This site on an HTH arsR-type domain-containing protein from Bacillus posed a mixed chemical problem: greasy helical patches lay beside charged and polar side chains, and an antibody Fv had to accommodate both. Structures and changes in binding were all predicted and scored by computer, with nothing measured in the lab.

Target: MTNVFYMELNDLNHELERSAEILRVLAHPVRLQIVHQLVRKQTLNVTELQQILTLPQSTVSQHLHKMRNHKVLSHERKGTEVFYRVDDKQVKQALYVLMG

Starting Fv: VH: EVQLVQSGAEVKKPGESLKISCKGSGYSISRYTTGWVRQMPGEGLEWLGIIHPVLGYKKYSPSFQGQVTISVDKSINTAYLHWSSLKASDTAMYFCARDLENFFSEGGGGDVFSPWGQGTLVTVSS VL: EIQMTQSPSTLSASVGDRVTITCRASQSIRSYLAWYQQKPGKAPKLLIYKASSLQSGVPSRFSASGSGTEFTLTISGLQPDDFATYYCQQYFIDILAFGQGTKVEIK

Backbone model:
Amino acid sequence: MTNVFYMELNDLNHELERSAEILRVLAHPVRLQIVHQLVRKQTLNVTELQQILTLPQSTVSQHLHKMRNHKVLSHERKGTEVFYRVDDKQVKQALYVLMG
Amino acid sequence: EVQLVQSGAEVKKPGESLKISCKGSGYSISRYTTGWVRQMPGEGLEWLGIIHPVLGYKKYSPSFQGQVTISVDKSINTAYLHWSSLKASDTAMYFCARDLENFFSEGGGGDVFSPWGQGTLVTVSS
Amino acid sequence: EIQMTQSPSTLSASVGDRVTITCRASQSIRSYLAWYQQKPGKAPKLLIYKASSLQSGVPSRFSASGSGTEFTLTISGLQPDDFATYYCQQYFIDILAFGQGTKVEIK
Repeated sequence: MTNVFYMELNDLNHELERSAEILRVLAHPVRLQIVHQLVRKQTLNVTELQQILTLPQSTVSQHLHKMRNHKVLSHERKGTEVFYRVDDKQVKQALYVLMG
Repeated sequence: EVQLVQSGAEVKKPGESLKISCKGSGYSISRYTTGWVRQMPGEGLEWLGIIHPVLGYKKYSPSFQGQVTISVDKSINTAYLHWSSLKASDTAMYFCARDLENFFSEGGGGDVFSPWGQGTLVTVSS
Repeated sequence: EIQMTQSPSTLSASVGDRVTITCRASQSIRSYLAWYQQKPGKAPKLLIYKASSLQSGVPSRFSASGSGTEFTLTISGLQPDDFATYYCQQYFIDILAFGQGTKVEIK
């Protein structure tokens, strides 16, 4: 199966699936705020995000879990804390378009 | 020539409400956070709150929660500070200010304020 | 909440002096610290953001440094235009908070 149309369609399907995934994950006011703050402050942990957003820890954690599971956020453990950031270029560009 | 022009000085009586306007020119108010600061005579700067027009969230200083409301009318590029019931101790200069960078920028200047409005002197006396 | 403490509250200096103002945060704010200058009856003017970045149009005699909880603003070769009150502001997390101010007076 080396058909050029099949290979291009398969690549396009992957791009469309990823783009749709990003849009679905960003389709929430709280998640848009989280991405915005991470772009501005580079890295933040759950406690810092709770303080910025004035939201319950369980609510922030649920959104972070969703965004992490869909690879909208990256994370790094430093000691007992987990820090989040936005590394995905498509995610940053989507935020810029929607909110610029 | 980005500018913020505030409404004129006001003299009020205790119990009256206050609405100060802050009109932006040379930029879209939708793209920047607007903040409000108070300075009582001879005192330092006090943070009142911020508004992020696109995301629609507001954050107030705990000291003023429930006493003040900030809002934006995007159609006339204007931010507002609304105070529900003034006290004599609310006599102060009130400033609006624009975020240095729009909220998409990664430059590290977000939530730092430049430029500022000229200030609105509010005198509350019986 | 993050508390900002400036020192000194007032300082007297002569034209040409080197003056240093200190700002301390009650917890780490990384490098998210700004400095403002304010003259009586005027709006504050931004001098420095991100602890050490000079705002456009600010004279090079102003400099700043610090990270974490300790920050300094330095004026090298004080000029007549520099007699004013200076405020630090944290903008990392929480509500934005100002220091109480440092008044720089002519000796």

Antibody residues carry HC (heavy chain) or LC (light chain) and are numbered sequentially along each chain; unlabelled residues are the target's. Each variant was compared with the parent, the best design up to then.

The first variant was HC L55->F + HC G110->R. The CDR-H2 leucine had rested against Q33, H36 and M99, while the CDR-H3 glycine grazed R40 and K41. It was inferior by the score. The phenylalanine lost Q33, and the arginine lay against V39 and R40, hydrogen-bonding to the V39 backbone. Added positive charge beside R40 may have outweighed that bond.

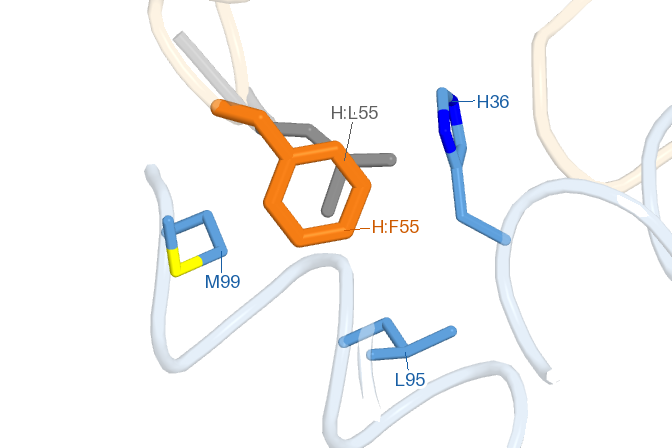
HC L55->F near target H36, L95 and M99, with the old binder laid onto the new pose (old side chain gray, new orange, target residues blue). Here and below, any dashes link polar atoms that lie close in one sampled model; a bond that most other predictions lack is treated as absent in the text.

In HC F104->V + LC Y32->F, the CDR-H3 phenylalanine had covered L95, Y96 and G100, and the CDR-L1 tyrosine had leaned on K41 and hydrogen-bonded to its backbone. The pair came out ahead in the prediction and became the parent. Valine kept all three neighbours and added M99, perhaps seating better on this hydrophobic helix end. LC F32 still lay against K41, without the hydrogen bond.

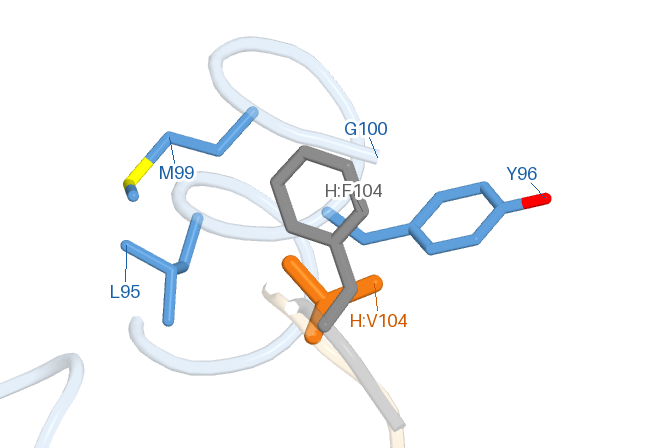
HC F104->V with target L95, Y96, M99 and G100.

LC Y91->L + LC I93->V altered CDR-L3, where the tyrosine's backbone had bonded to K41 and the isoleucine had touched E48, Q51 and I52. The prediction put it behind. Leucine only brushed K41, the shorter valine missed E48, and HC D111 lost its salt bridge to K41. A looser hold on K41 was one plausible cause.

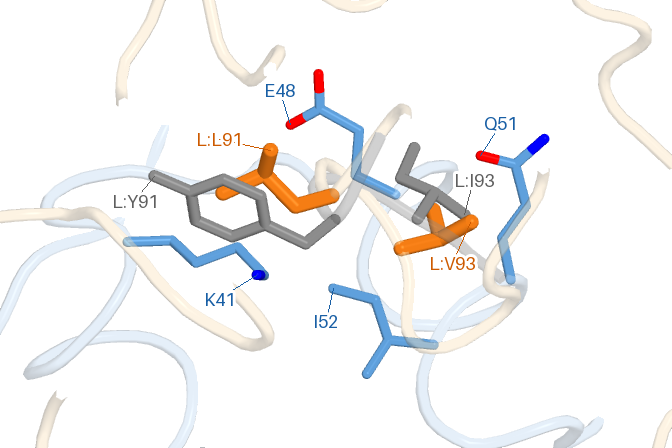
LC I93->V and LC Y91->L with target K41, E48, Q51 and I52.

Next came HC L55->F + HC Y57->L + HC N102->P + LC I93->L. HC L55 had met Q33, H36 and M99, HC Y57 had met Q33, the HC N102 backbone had bonded to R40, and LC I93 had spanned E48, Q51 and I52. This set was superior by the score and was kept. LC L93 held the same neighbours and LC D94 gained I52, but HC F55 retained only M99, and HC L57 and HC P102 made just glancing contact. The contacts did not explain the gain, though proline may have stiffened CDR-H3.

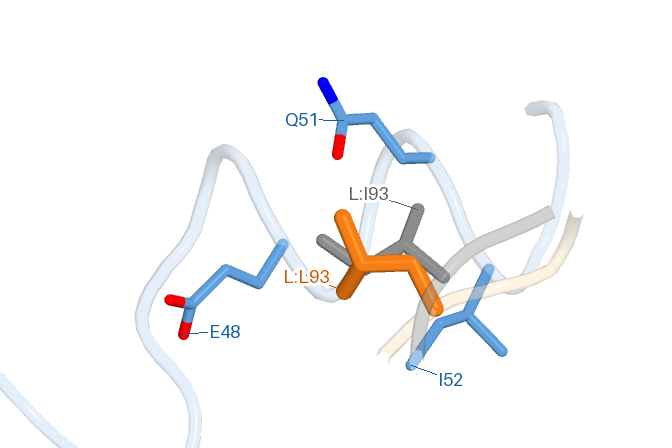
LC I93->L with target E48, Q51 and I52.

HC T33->S + HC L100->K + LC D94->P replaced two residues without steady contacts and a CDR-L3 aspartate lying against Q51 and I52. It came out ahead and was carried forward. The new HC residues stayed off the target, while the proline touched I52, probably a better neighbour for a nonpolar ring than for a carboxylate. Elsewhere, LC K50 gained a hydrogen bond to Q42 and LC F92 regained L44, though HC F55 left M99.

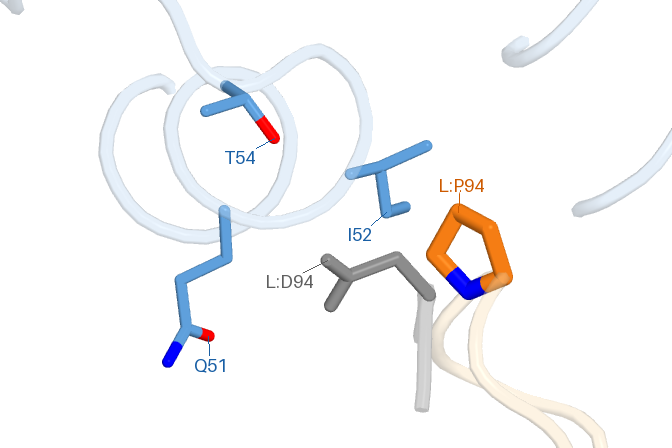
LC D94->P with target Q51, I52 and T54.

Before HC F55->G + LC Y91->N + LC F92->N + LC L93->S, HC F55 had no steady contact, LC Y91 bonded to K41, LC F92 covered L44, E48 and I52, and LC L93 met Q51 and I52. The variant fell far behind in the prediction. LC N91 kept the backbone bond, but LC N92 only skimmed E48, LC S93 and HC G55 held nothing, and LC R30 lost its salt bridge to E48. Small polar side chains likely left the hydrophobic L44 and I52 uncovered.

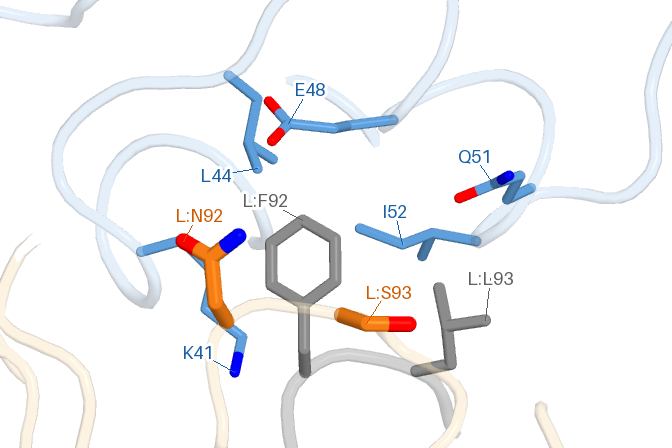
LC F92->N and LC L93->S with target K41, L44, E48, Q51 and I52.

HC V54->L + HC E106->Y changed a CDR-H2 valine on M99 and a CDR-H3 glutamate that lay along V39 and K92, forming a salt bridge with the latter. By the score it was far inferior. Leucine still met M99, whereas tyrosine touched only K92 and had no charge to pair with it. The lost salt bridge was the likeliest cause.

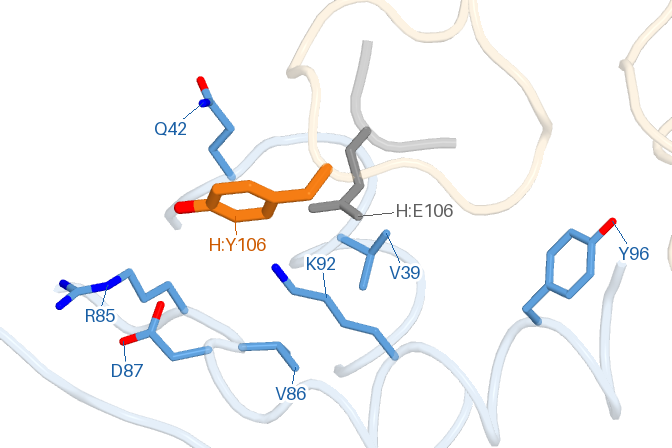
HC E106->Y with target V39, Q42, K92 and neighbouring residues.

In HC D99->E + LC Y91->I, the CDR-H3 aspartate had formed a salt bridge with R40, and the tyrosine's backbone had bonded to K41. This pair came out behind. Glutamate preserved the bridge, but isoleucine lost the bond, suggesting that the side chain here helped position the CDR-L3 backbone.

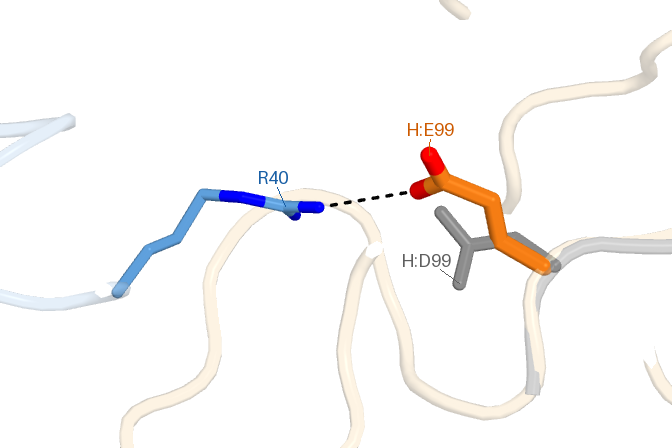
HC D99->E with target R40.

HC R31->K + HC V54->F + LC S31->E involved the valine on M99 and two CDR1 residues with no steady partner. The result was superior by the score and became the parent. HC K31 grazed G100, LC E31 grazed Q42, and HC F54 lay on M99. Aromatic rings often pack well against methionine, which may have helped, although the three changes were not separated.

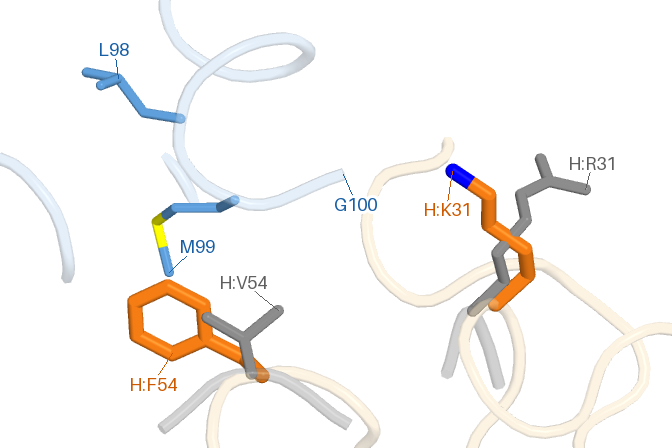
HC V54->F and HC R31->K with target L98, M99 and G100.

HC P102->S + HC G108->S changed two CDR-H3 residues that brushed R40, the glycine also brushing Q42. The prediction was about level, so the parent stayed. HC S102 still skimmed R40 and HC S108 had no steady contact. A new backbone bond from HC G109 to K41 may have offset the loss of HC V104's contact with L95 and HC E106's bond to Q42.

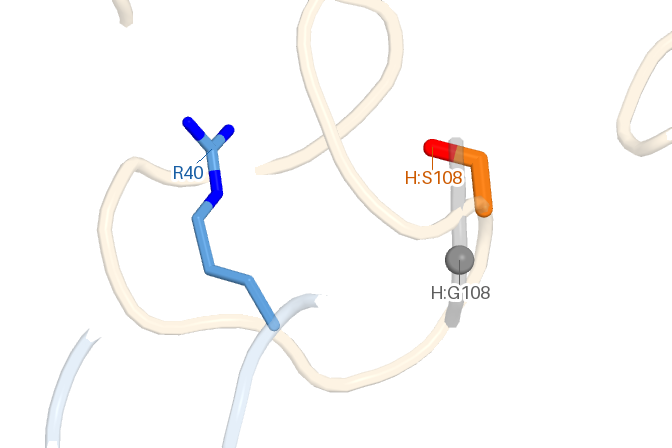
HC G108->S with target R40.

LC R30->P + LC K50->G + LC Y91->R followed. The CDR-L1 arginine had bonded to the side chain and backbone of T43 and paired with E48, the CDR-L2 lysine had bonded to Q42, and the tyrosine to K41. The variant was inferior by the score. Proline merely rested on E48, glycine touched nothing steadily, and LC R91 grazed K41. Losing this polar network probably outweighed new HC bonds to R40 and K41.

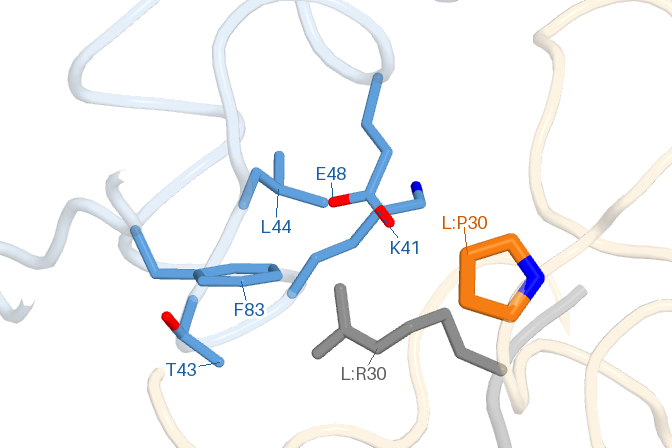
LC R30->P with target K41, T43, L44, E48 and F83.

In HC S33->T + HC H52->L + HC G56->S + HC V104->F, only the valine had steady contacts, with L95, Y96, M99 and G100. The set came out far behind. HC T33 brushed R40, and the CDR-H2 replacements stayed clear. Phenylalanine traded G100 for H36, while HC E106 lost its Q42 bond and LC F92 lost I52. The ring's bulk may have shifted the fit, as might the other changes.

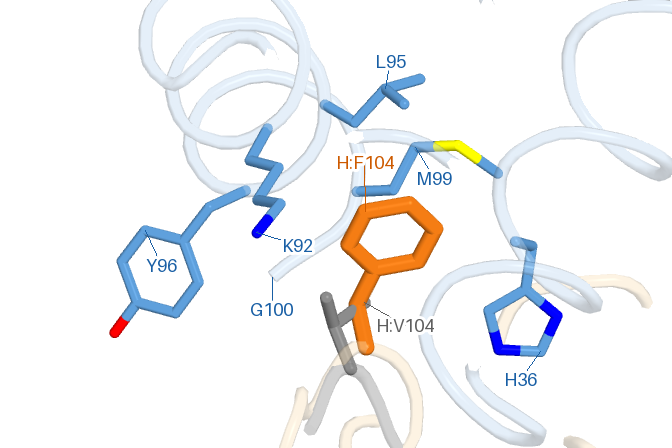
HC V104->F with target H36, K92, L95, Y96, M99 and G100.

HC F54->V + HC V104->F swapped the ring on M99 with the valine on L95, Y96, M99 and G100. It scored as far inferior. HC V54 still met M99, and HC F104 kept every neighbour, adding H36 and a backbone bond to Y96. These contacts did not account for the drop. Since earlier parents had carried HC V54, suspicion fell more on the bulk of HC F104.

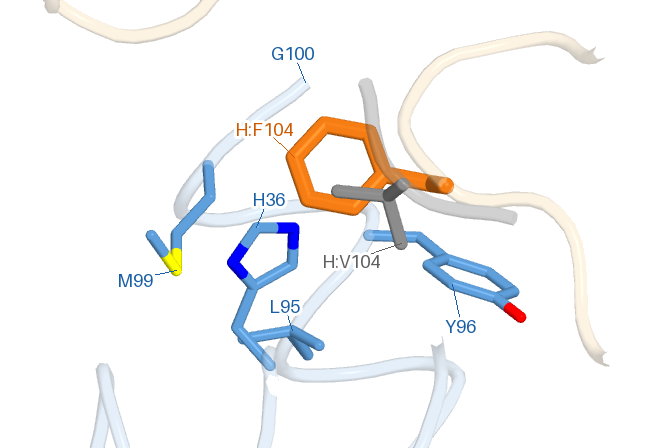
HC V104->F with target H36, L95, Y96, M99 and G100.

HC F54->M + LC R30->L + LC Y91->H replaced the ring on M99, the arginine holding T43 and E48, and the tyrosine bonded to K41. The prediction placed it behind the parent. Methionine kept M99, but leucine only leaned on E48 and histidine scarcely reached K41. The missing hydrogen bonds and salt bridge were the probable cost.

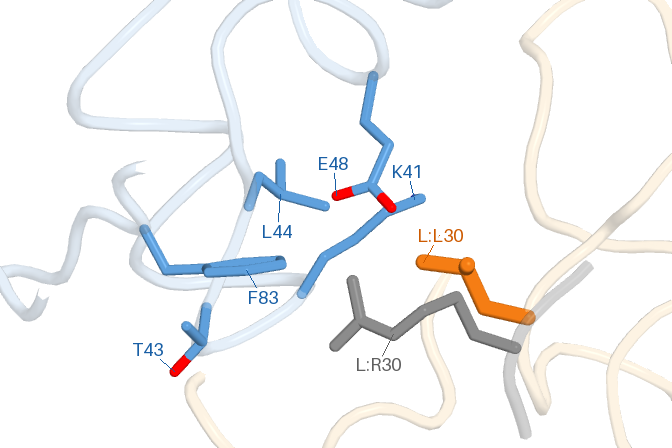
LC R30->L with target K41, T43, L44, E48 and F83.

In HC E106->D + LC R30->H, the glutamate had lain along V39 and K92, paired with K92 and bonded through its backbone to Q42; the arginine had held T43 and E48. This variant was inferior by the score. Aspartate kept both polar links but lost the packing, and histidine hydrogen-bonded to E48 without the salt bridge or T43. Reach seemed to matter alongside charge.

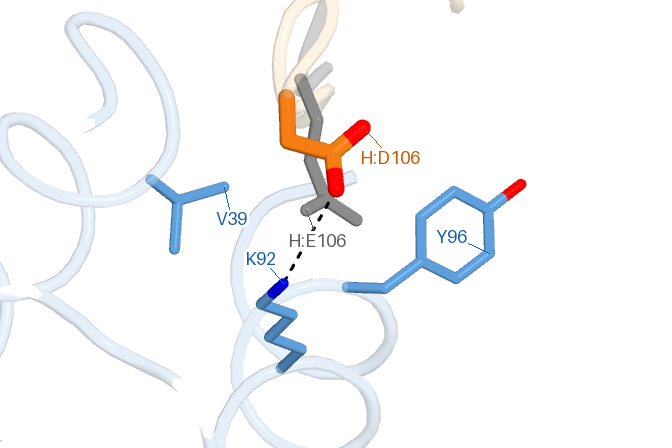
HC E106->D with target V39, K92 and Y96.

The best design overall was the parent produced by HC R31->K + HC V54->F + LC S31->E, which also retained the three earlier accepted sets. It came out far ahead of the start in the prediction, with a confidently modelled interface.

Final Fv: VH: EVQLVQSGAEVKKPGESLKISCKGSGYSISKYSTGWVRQMPGEGLEWLGIIHPFFGLKKYSPSFQGQVTISVDKSINTAYLHWSSLKASDTAMYFCARDKEPFVSEGGGGDVFSPWGQGTLVTVSS VL: EIQMTQSPSTLSASVGDRVTITCRASQSIREFLAWYQQKPGKAPKLLIYKASSLQSGVPSRFSASGSGTEFTLTISGLQPDDFATYYCQQYFLPILAFGQGTKVEIK

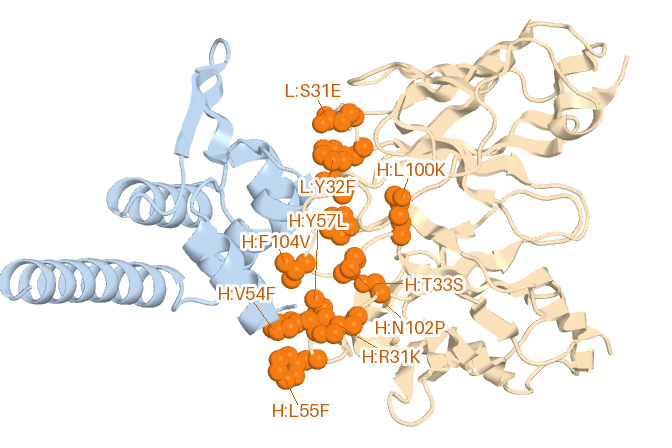
The final complex, with the target pale blue, the binder pale orange and side chains differing from the start as orange spheres.

The predictions favored nonpolar cover on two patches. Around H36, L95, Y96, M99 and G100, that meant a compact valine at HC 104 with aromatic rings at HC 54 and HC 103. Over L44 and I52, it meant LC F92, LC L93 and LC P94. They also favored long, complementary polar side chains: HC E106 for K92, LC R30 for T43 and E48, and LC K50 for Q42. An acid, HC D111, paired with R40, while LC F32 and the LC Y91 backbone held K41. Although no change was tested alone, the predictions argued against bulk at HC 104, small polar residues at LC 92 and LC 93, replacing LC Y91, and shortening or neutralizing HC E106 or LC R30.